Researcher: A phenylalanine sits among aliphatic and acidic side chains on a helical face of our target, an acyl carrier protein from Acidobacteriota. The binder is a nanobody, numbered sequentially rather than by an antibody scheme.

The target sequence is: METIQQLETIQQHCIKLIATAKKVPPETLSPASTFDEVGLDSLDKVTLAFDVEEAYDIAIPESALATIDNIGAMAAAIQQAVAAKPVTPDSQTSTA

The starting nanobody is: QVQLVESGGGLVQSGDSLRLSCTASGRISNFLLMGWYRQAPGKRRELVADILGERDINYADSVKGRFTISRDNTKDTVYLQMNSLKPEDTAVYYCNALDRSTRQEYWGKGTQVTVSS

Folding the sequences together gives this model.
């Protein structure tokens, strides 16, 4: 399984989105960075969640979103949601 | 279309209580995040309290222990119970909500709260 590589790719994507939104260098962020440290409040967190849900064509459960407080946790939630999608032939390349 | 309508603002004395309500009008919505912000003249808008889902509540430090946010799960309504009001709580209070279904953000027009000594 390529689970570690997939997670790292998702982590870098989240870092890029947050760095762009907060206008900070991406190299100042890591998976351990908390949303509080980067200045993300609940409104920012939900807006980010909506953006990633659209980008990955996923739904992050409300209960999971309530516990996400750092970049790594967001990436893990995305990875889990991607893995939970219905399996179809060629599902990796198909998007709506 | 969705509109958020605040009510319950007014002029009160220091130490009094007020309860703000904010109700969504229009079609049925599924708000993931609802909250209250306030803005005093010449100051930035600041978070007062929000609730994500049913249980993830956050308060500004300046209102902890005095204000309580709650939500009516059978209606698209959020409340702010404001106890032990102080003159520094004087502001326009705005309701904010993020709709899960449309992924859209909504703001109310605000309700004035004025606390005199």
């Amino acid at each position: 399984m390529e689970t570690i590589q997939q997670l790292e790719t998702i982590q870098q994507h989240c870092i890029k989105l947050i760095a762009t939104a907060k206008k900070v260098p991406p190299e100042t962020l890591s998976p351990a960075s908390t949303f509080d440290e980067v200045g993300l409040d609940s409104l920012d967190k939900v807006t980010l969640a909506f953006d990633v849900e659209e980008a990955y064509d996923i739904a992050i459960p409300e209960s999971a979103l309530a516990t996400i407080d750092n970049i790594g946790a967001m990436a893990a939630a995305i990875q889990q949601a991607v893995a939970a999608k219905p399996v179809t032939p060629d599902s990796q390349t198909s998007t709506a | 279309q969705v509109q958020l309508v605040e009510s319950g603002g007014g002029l009160v004395q220091s130490g009094d209580s007020l309860r703000l309500s904010c109700t969504a009008s229009g079609r049925i919505s599924n708000f993931l995040l609802m909250g209250w912000y306030r803005q005093a003249p010449g100051k930035r808008r600041e978070l007062v309290a929000d609730i994500l889902g049913e249980r993830d509540i956050n308060y500004a430090d300046s209102v902890k222990g005095r204000f309580t946010i709650s939500r009516d799960n059978t209606k698209d309504t959020v409340y702010l119970q404001m106890n032990s009001l102080k003159p520094e709580d004087t502001a326009v209070y705005y309701c904010n909500a993020l709709d899960r279904s449309t992924r859209q953000e909504y703001w109310g027009k605000g309700t004035q709260v004025t606390v005199s000594s």

Modeller: All structures and binding outcomes here are computed predictions, with nothing measured experimentally. Each variant is built on the best design so far, the reference, and compared with it.

Researcher: In the binder, Leu52 touches target Val46, Glu105 touches target Leu43, and Arg100 makes a salt bridge to target Glu53 and a hydrogen bond to the target's Ile60 backbone. How do L52W, R100Y and E105A affect recognition?

Modeller: Predicted recognition suffers badly, and no reliable pose emerges. Tryptophan may be too bulky at position 52, but the three mutations cannot be separated.

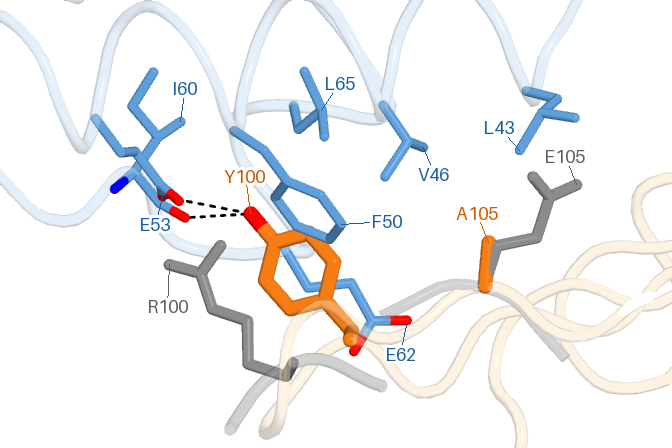
R100Y and E105A are shown near target Leu43, Phe50 and Glu53, with old side chains gray, new ones orange and target residues blue. In every panel, a dashed line is a polar contact in that particular model; a bond that most other predictions lack is treated as absent in the text.

Researcher: Binder Leu33 contacts target Ser42, Leu43 and Val46, while its Asp56 meets target Ala66 and its Asn58 hydrogen-bonds to target Ser42. How does the L33D, D56Q, N58Q variant compare with the reference?

Modeller: It is predicted to bind far more weakly, with no clear placement. Burying aspartate's charge against nonpolar side chains is a plausible cost.

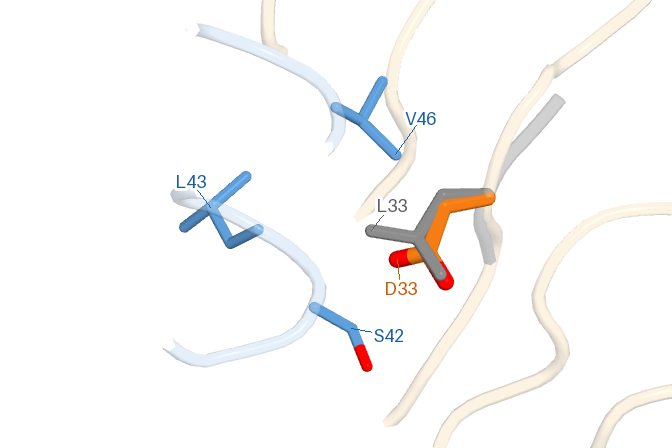
L33D is laid onto the reference pose beside target Ser42, Leu43 and Val46.

Researcher: Binder Arg103 lies against target Phe50 and, like Arg100, pairs with target Glu53. What's the outcome of N58P, R100N and R103G?

Modeller: A large predicted reduction, without a dependable pose. Removing both positive charges and the side-chain hydrogen bond from position 58 probably strips away too much polar anchoring.

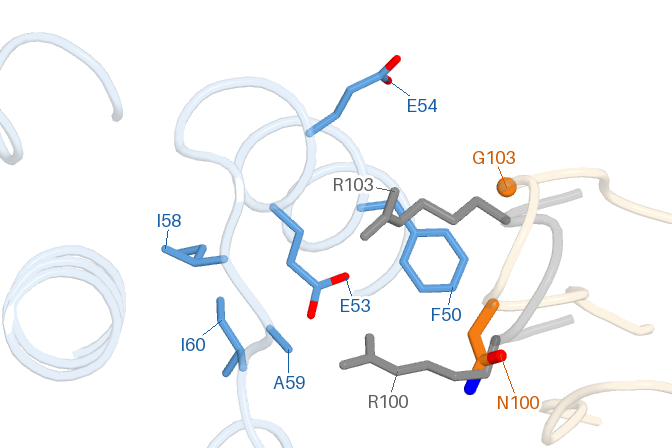
R100N and R103G are overlaid on the reference pose near target Phe50, Glu53 and Glu54.

Researcher: Binder Gly53 grazes target Glu62, and binder Asp99 grazes target Phe50. If I introduce G53N, D99Y and R100Y, does binding go down?

Modeller: Yes, predicted binding drops sharply. The docking is uncertain, and the contacts do not reveal which mutation is responsible.

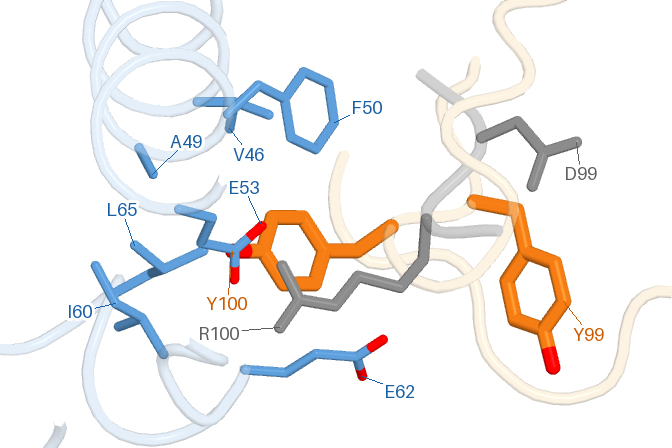
R100Y and D99Y appear with target Phe50, Glu53 and Ile60.

Researcher: What happens to recognition with just L52W and R100Y, replacing the contacts to target Val46, Glu53 and Ile60?

Modeller: It suffers greatly in the prediction, again with no settled pose. Binder Glu105 is intact here, so this pair is damaging even without E105A.

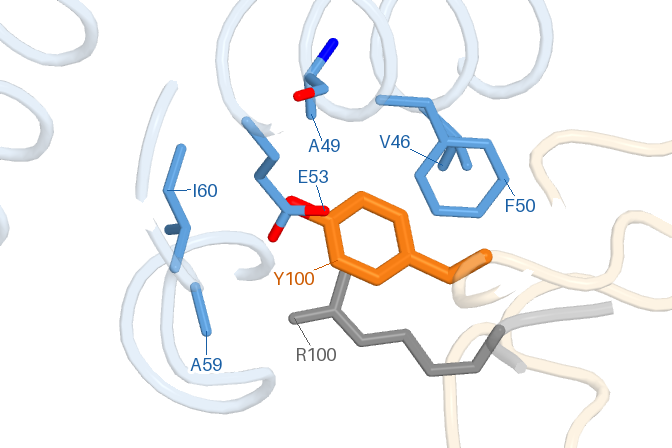
R100Y is placed on the reference pose near target Phe50, Glu53 and Ile60.

Researcher: Binder Leu98 rests on target Leu43, Val46 and Phe50, sharing the first two with binder Leu33. Describe how the L33I, D56N, L98F variant binds.

Modeller: Much more weakly than the reference, by prediction, and its position is unresolved. Both leucine replacements remain hydrophobic, so shape could be the problem, particularly the larger ring at 98.

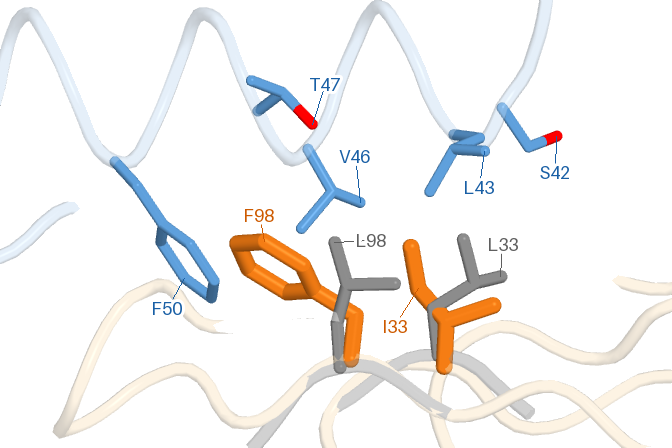
L98F and L33I are superimposed on the reference pose by target Leu43, Val46 and Phe50.

Researcher: Binder Asn96 only brushes target Leu43. What comes of N96D with L52F and D56R, which alter the contacts to target Val46 and Ala66?

Modeller: A steep reduction in computed binding, with no trustworthy pose. A ring at 52 may crowd the interface, and arginine at 56 may be repelled by target Lys45.

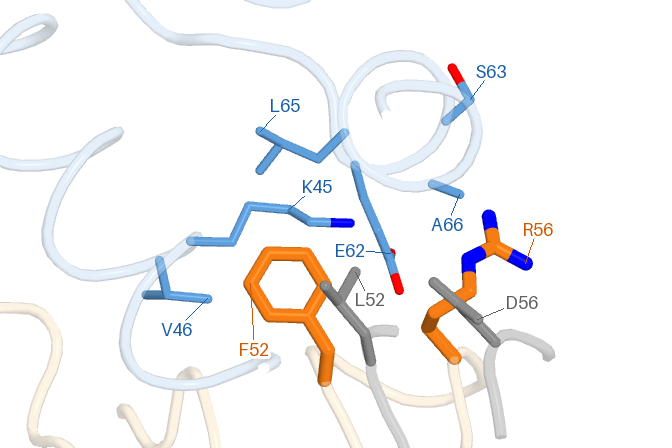
L52F and D56R are shown with target Lys45, Val46 and Ala66.

Researcher: D56I, N58R and D99S change the binder residues beside target Ala66, Ser42 and Phe50, respectively. Does binding fall?

Modeller: Yes, it is expected to drop, and the arrangement is unclear. Arginine may be too long to reproduce asparagine's hydrogen bond to target Ser42.

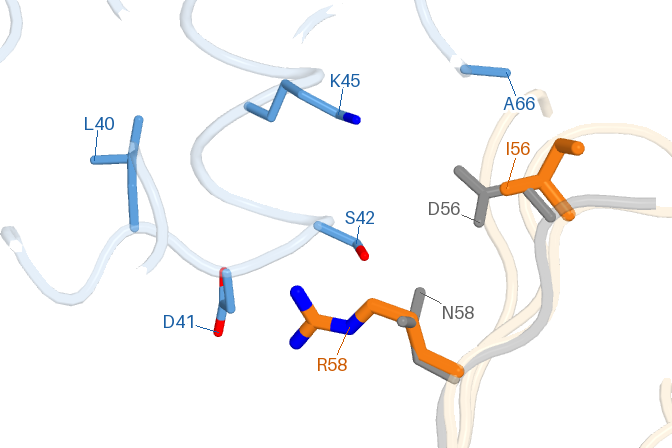
N58R and D56I appear near target Ser42, Lys45 and Ala66.

Researcher: The binder's own Glu54 skims target Glu62, and its Asp56 sits against target Ala66. Help me understand the effect of E54N and D56L on recognition.

Modeller: Modelled recognition suffers severely, leaving no convincing pose. The pair removes two negative charges from CDR2, but the modest original contacts do not explain so large a loss.

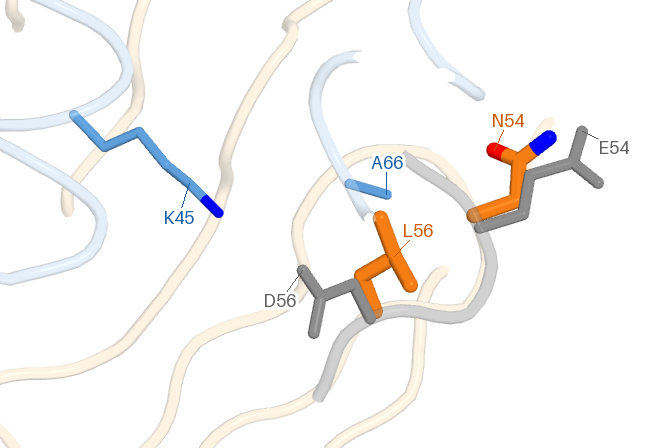
D56L and E54N are laid onto the reference pose near target Lys45 and Ala66.

Researcher: How does a variant with G53F and R100Y compare, replacing the glycine near target Glu62 and an arginine paired with target Glu53?

Modeller: It is predicted to bind more weakly, so the starting design remains the reference. With no firm pose, I can only suggest that the arginine's lost polar contacts go uncompensated here.

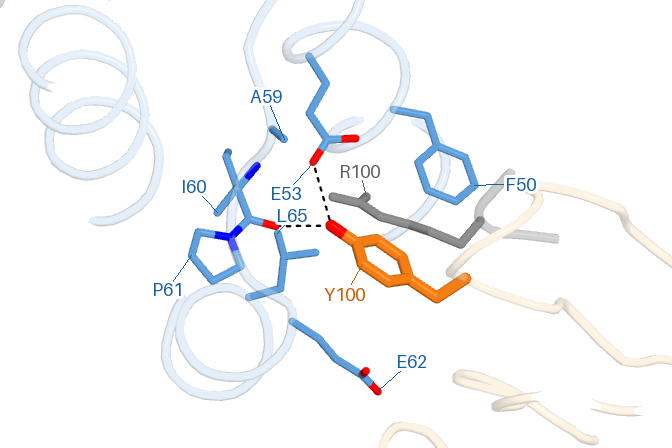
R100Y is shown among target Phe50, Glu53, Ile60 and Glu62.

Researcher: What's the binding outcome of G53F, E54N and D56L together, in the loop facing target Glu62 and Ala66?

Modeller: A large predicted improvement, and this becomes the reference. Binder Phe53 packs against target Leu65 and Ala66, while the new Asn54 and Leu56 make only glancing contact with target Glu62 and Ala66, respectively. Binder Leu52 now meets target Ser42 and Lys45, and binder Arg55 reaches target Ala66. In exchange, the binder loses Leu33's packing against target Leu43 and Arg103's salt bridge to target Glu53.

Since E54N and D56L fare badly by themselves, phenylalanine makes the difference in this background. Its ring probably covers a nonpolar patch that glycine cannot reach.

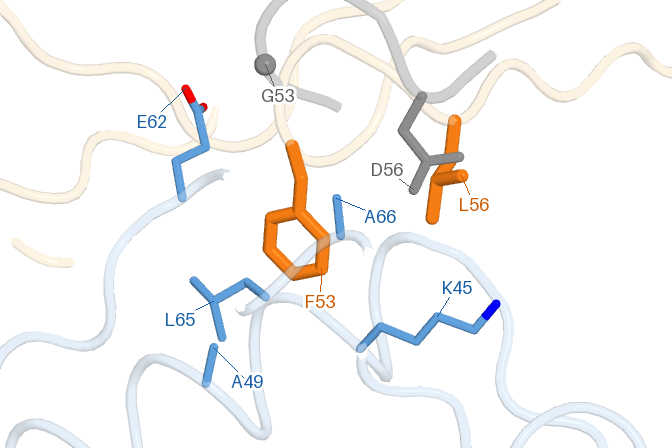
G53F and D56L are shown beside target Glu62, Leu65 and Ala66.

Researcher: From this reference, suppose I introduce F53G, L56I and D99S, changing that ring and the light contacts with target Ala66 and Phe50. Does binding go down?

Modeller: Yes, it falls steeply in the prediction, and the pose becomes uncertain. Uncovering target Leu65 and Ala66 is the likeliest cause, though the other mutations may contribute.

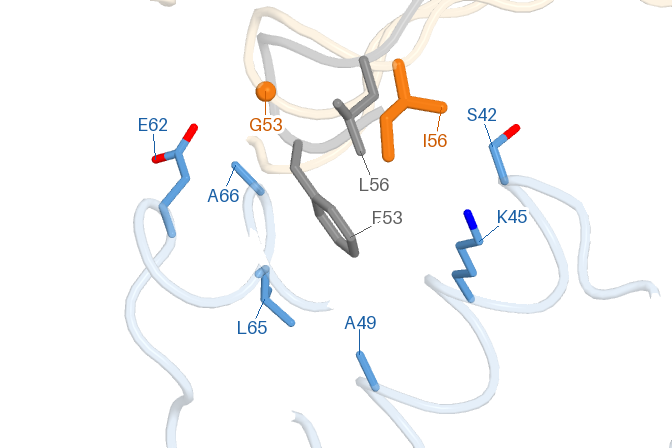
F53G and L56I appear with target Lys45, Leu65 and Ala66.

Researcher: Binder Leu32 nestles against target Val46, Phe50 and Glu62. How is recognition affected by L32D plus F53L and R55L, which both alter contacts with target Ala66?

Modeller: Predicted recognition suffers heavily, with no well-defined complex. Aspartate would put a negative charge beside nonpolar residues and a glutamate, and leucine may cover less surface than the ring it replaces.

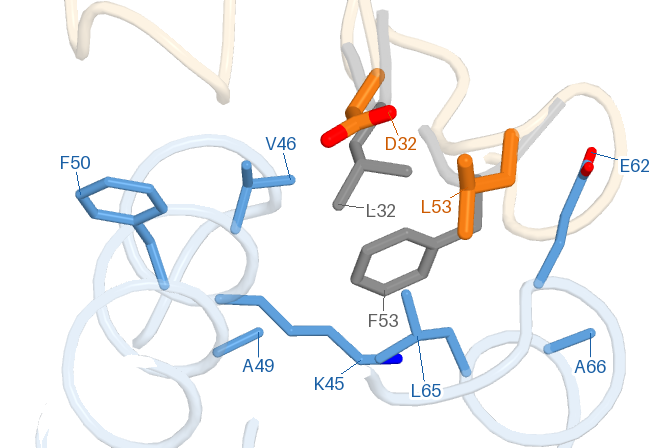
F53L and L32D are shown near target Val46, Phe50, Glu62 and Leu65.

Researcher: Binder Leu52 now lies against target Ser42 and Lys45, and binder Arg100 still pairs with target Glu53. Describe how L52W with R100Y binds in this background.

Modeller: Far more weakly than the reference, according to the prediction, and without a credible pose. The remodelled CDR2 does not rescue the pair, perhaps because tryptophan still lacks room.

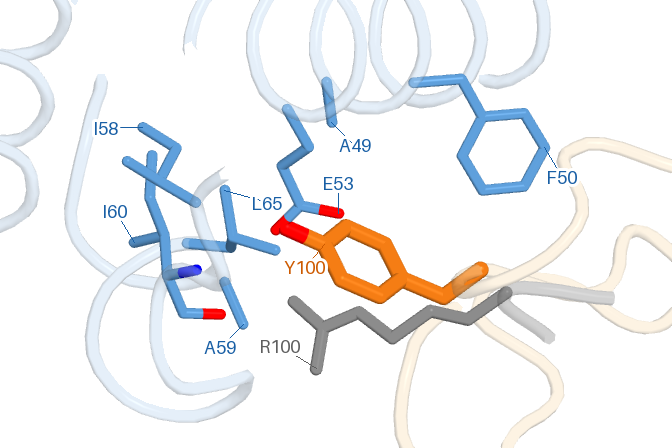
R100Y is overlaid on the reference pose beside target Phe50, Glu53 and Ile60.

Researcher: What's the outcome of L98V and R100Y? The leucine touches target Leu43, Val46 and Phe50, and the arginine holds target Glu53 and Ile60.

Modeller: An improvement in predicted binding, and both mutations are carried into the new reference. Binder Val98 keeps target Val46 and Phe50 but gives up Leu43. Binder Tyr100 lies against target Phe50 and Glu53 and hydrogen-bonds to that glutamate. Elsewhere, binder Leu56 settles onto target Ala66, while binder Arg103 stops packing against target Glu54.

Tyrosine offers both an aromatic face and a hydrogen-bond donor, which seems to suit this mixed surface. Given its poor showing in earlier combinations, the smaller valine may help it fit, but neither mutation is tested alone.

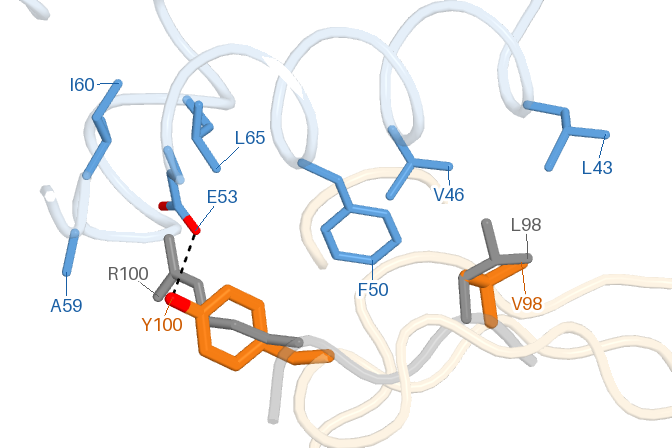
R100Y and L98V appear with target Leu43, Val46, Phe50 and Glu53.

Researcher: Binder Asn30 has no consistent target contact. Binder Phe53 now touches target Val46, Glu62, Leu65 and Ala66, sharing the last with binder Leu56. Do N30D, F53G and L56N lower binding?

Modeller: Yes, computed binding drops a long way, and no pose is reliable. Removing two hydrophobic side chains around target Ala66 probably undoes the CDR2 packing.

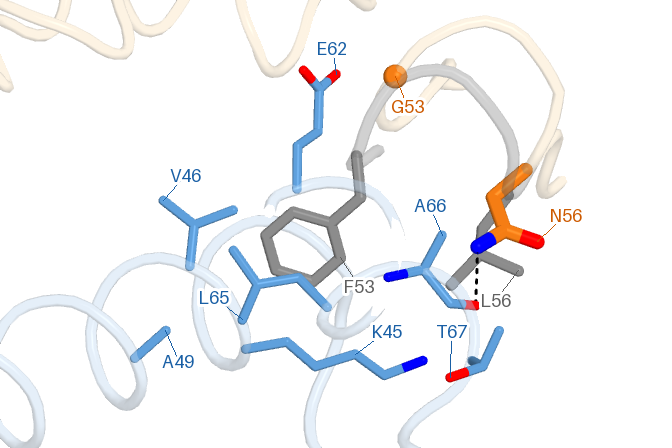
F53G and L56N are shown by target Val46, Glu62, Leu65 and Ala66.

Researcher: How does recognition respond to L52I, V98M and Y100F? These alter the binder's contacts with target Ser42 and Lys45, Val46 and Phe50, and Phe50 and Glu53, respectively.

Modeller: It is predicted to suffer greatly, with the placement in doubt. Phenylalanine lacks the hydroxyl to bond with target Glu53, while methionine's length and isoleucine's branching could disturb packing. Any of these might matter.

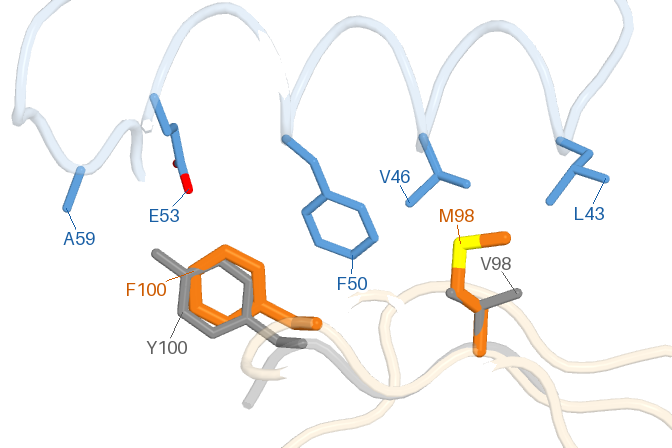
Y100F and V98M are placed on the reference pose near target Val46, Phe50 and Glu53.

Researcher: How does the L52F, F53Y, Y100V variant compare, changing the residues against target Lys45, Leu65 and Glu53, respectively?

Modeller: Its expected binding is far weaker, with no secure pose, so the reference stands. Valine offers neither tyrosine's ring nor its hydroxyl, and extra bulk at binder positions 52 and 53 may add strain.

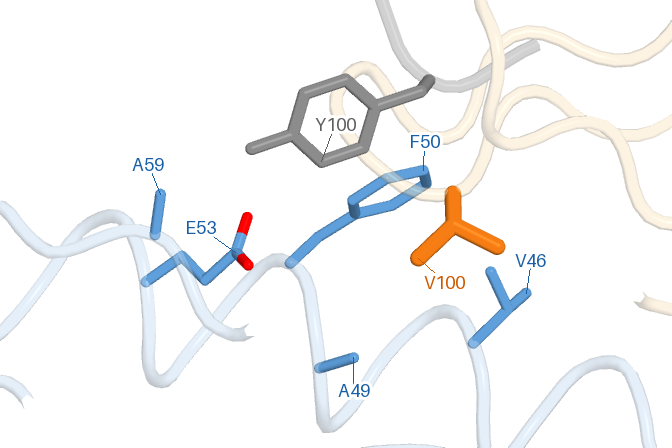
Y100V is superimposed on the reference pose beside target Ala49, Phe50 and Glu53.

Researcher: Which design comes out best overall?

Modeller: The one carrying G53F, E54N, D56L, L98V and R100Y. It is predicted to bind far better than the start, with a confidently modelled interface.

Its sequence is: QVQLVESGGGLVQSGDSLRLSCTASGRISNFLLMGWYRQAPGKRRELVADILFNRLINYADSVKGRFTISRDNTKDTVYLQMNSLKPEDTAVYYCNAVDYSTRQEYWGKGTQVTVSS

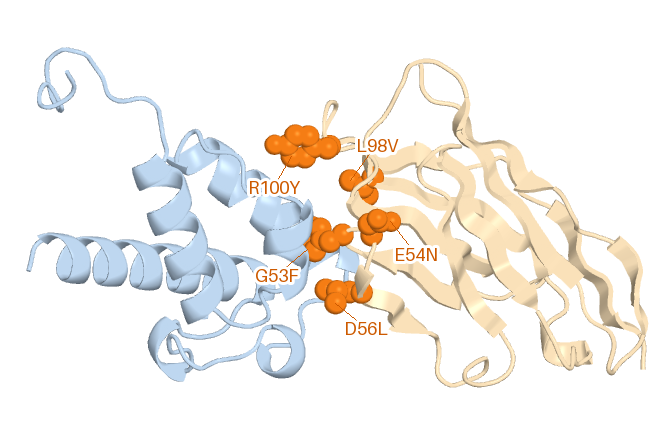
The final complex shows the target in pale blue and the binder in pale orange, with side chains that differ from the start as orange spheres.

Researcher: So what does this target want from a binder?

Modeller: The predictions favor a closely fitted hydrophobic center with polar contacts at its edges. The best-supported choice is phenylalanine at binder position 53, covering target Val46, Glu62, Leu65 and Ala66, with binder Arg55 and Leu56 also against that alanine. Aliphatic side chains at binder positions 32 and 98, here leucine and valine, cover target Val46 and Phe50.

At one edge, binder Asp50 and Asn58 hydrogen-bond to target Ser42, with binder Leu33 and Leu52 packed around it. At the other, binder Tyr100 and Arg103 both touch target Phe50, the tyrosine hydrogen-bonding to target Glu53 and the arginine forming a salt bridge with target Glu54. That tyrosine is favored only alongside Val98 and the remodelled CDR2.

The predictions disfavor variants with aspartate at binder position 32 or 33, aromatic bulk at 52, phenylalanine or methionine at 98, or replacements for Phe53, Asn58 or Tyr100. Those mutations all come in combinations, so each individual warning is an inference.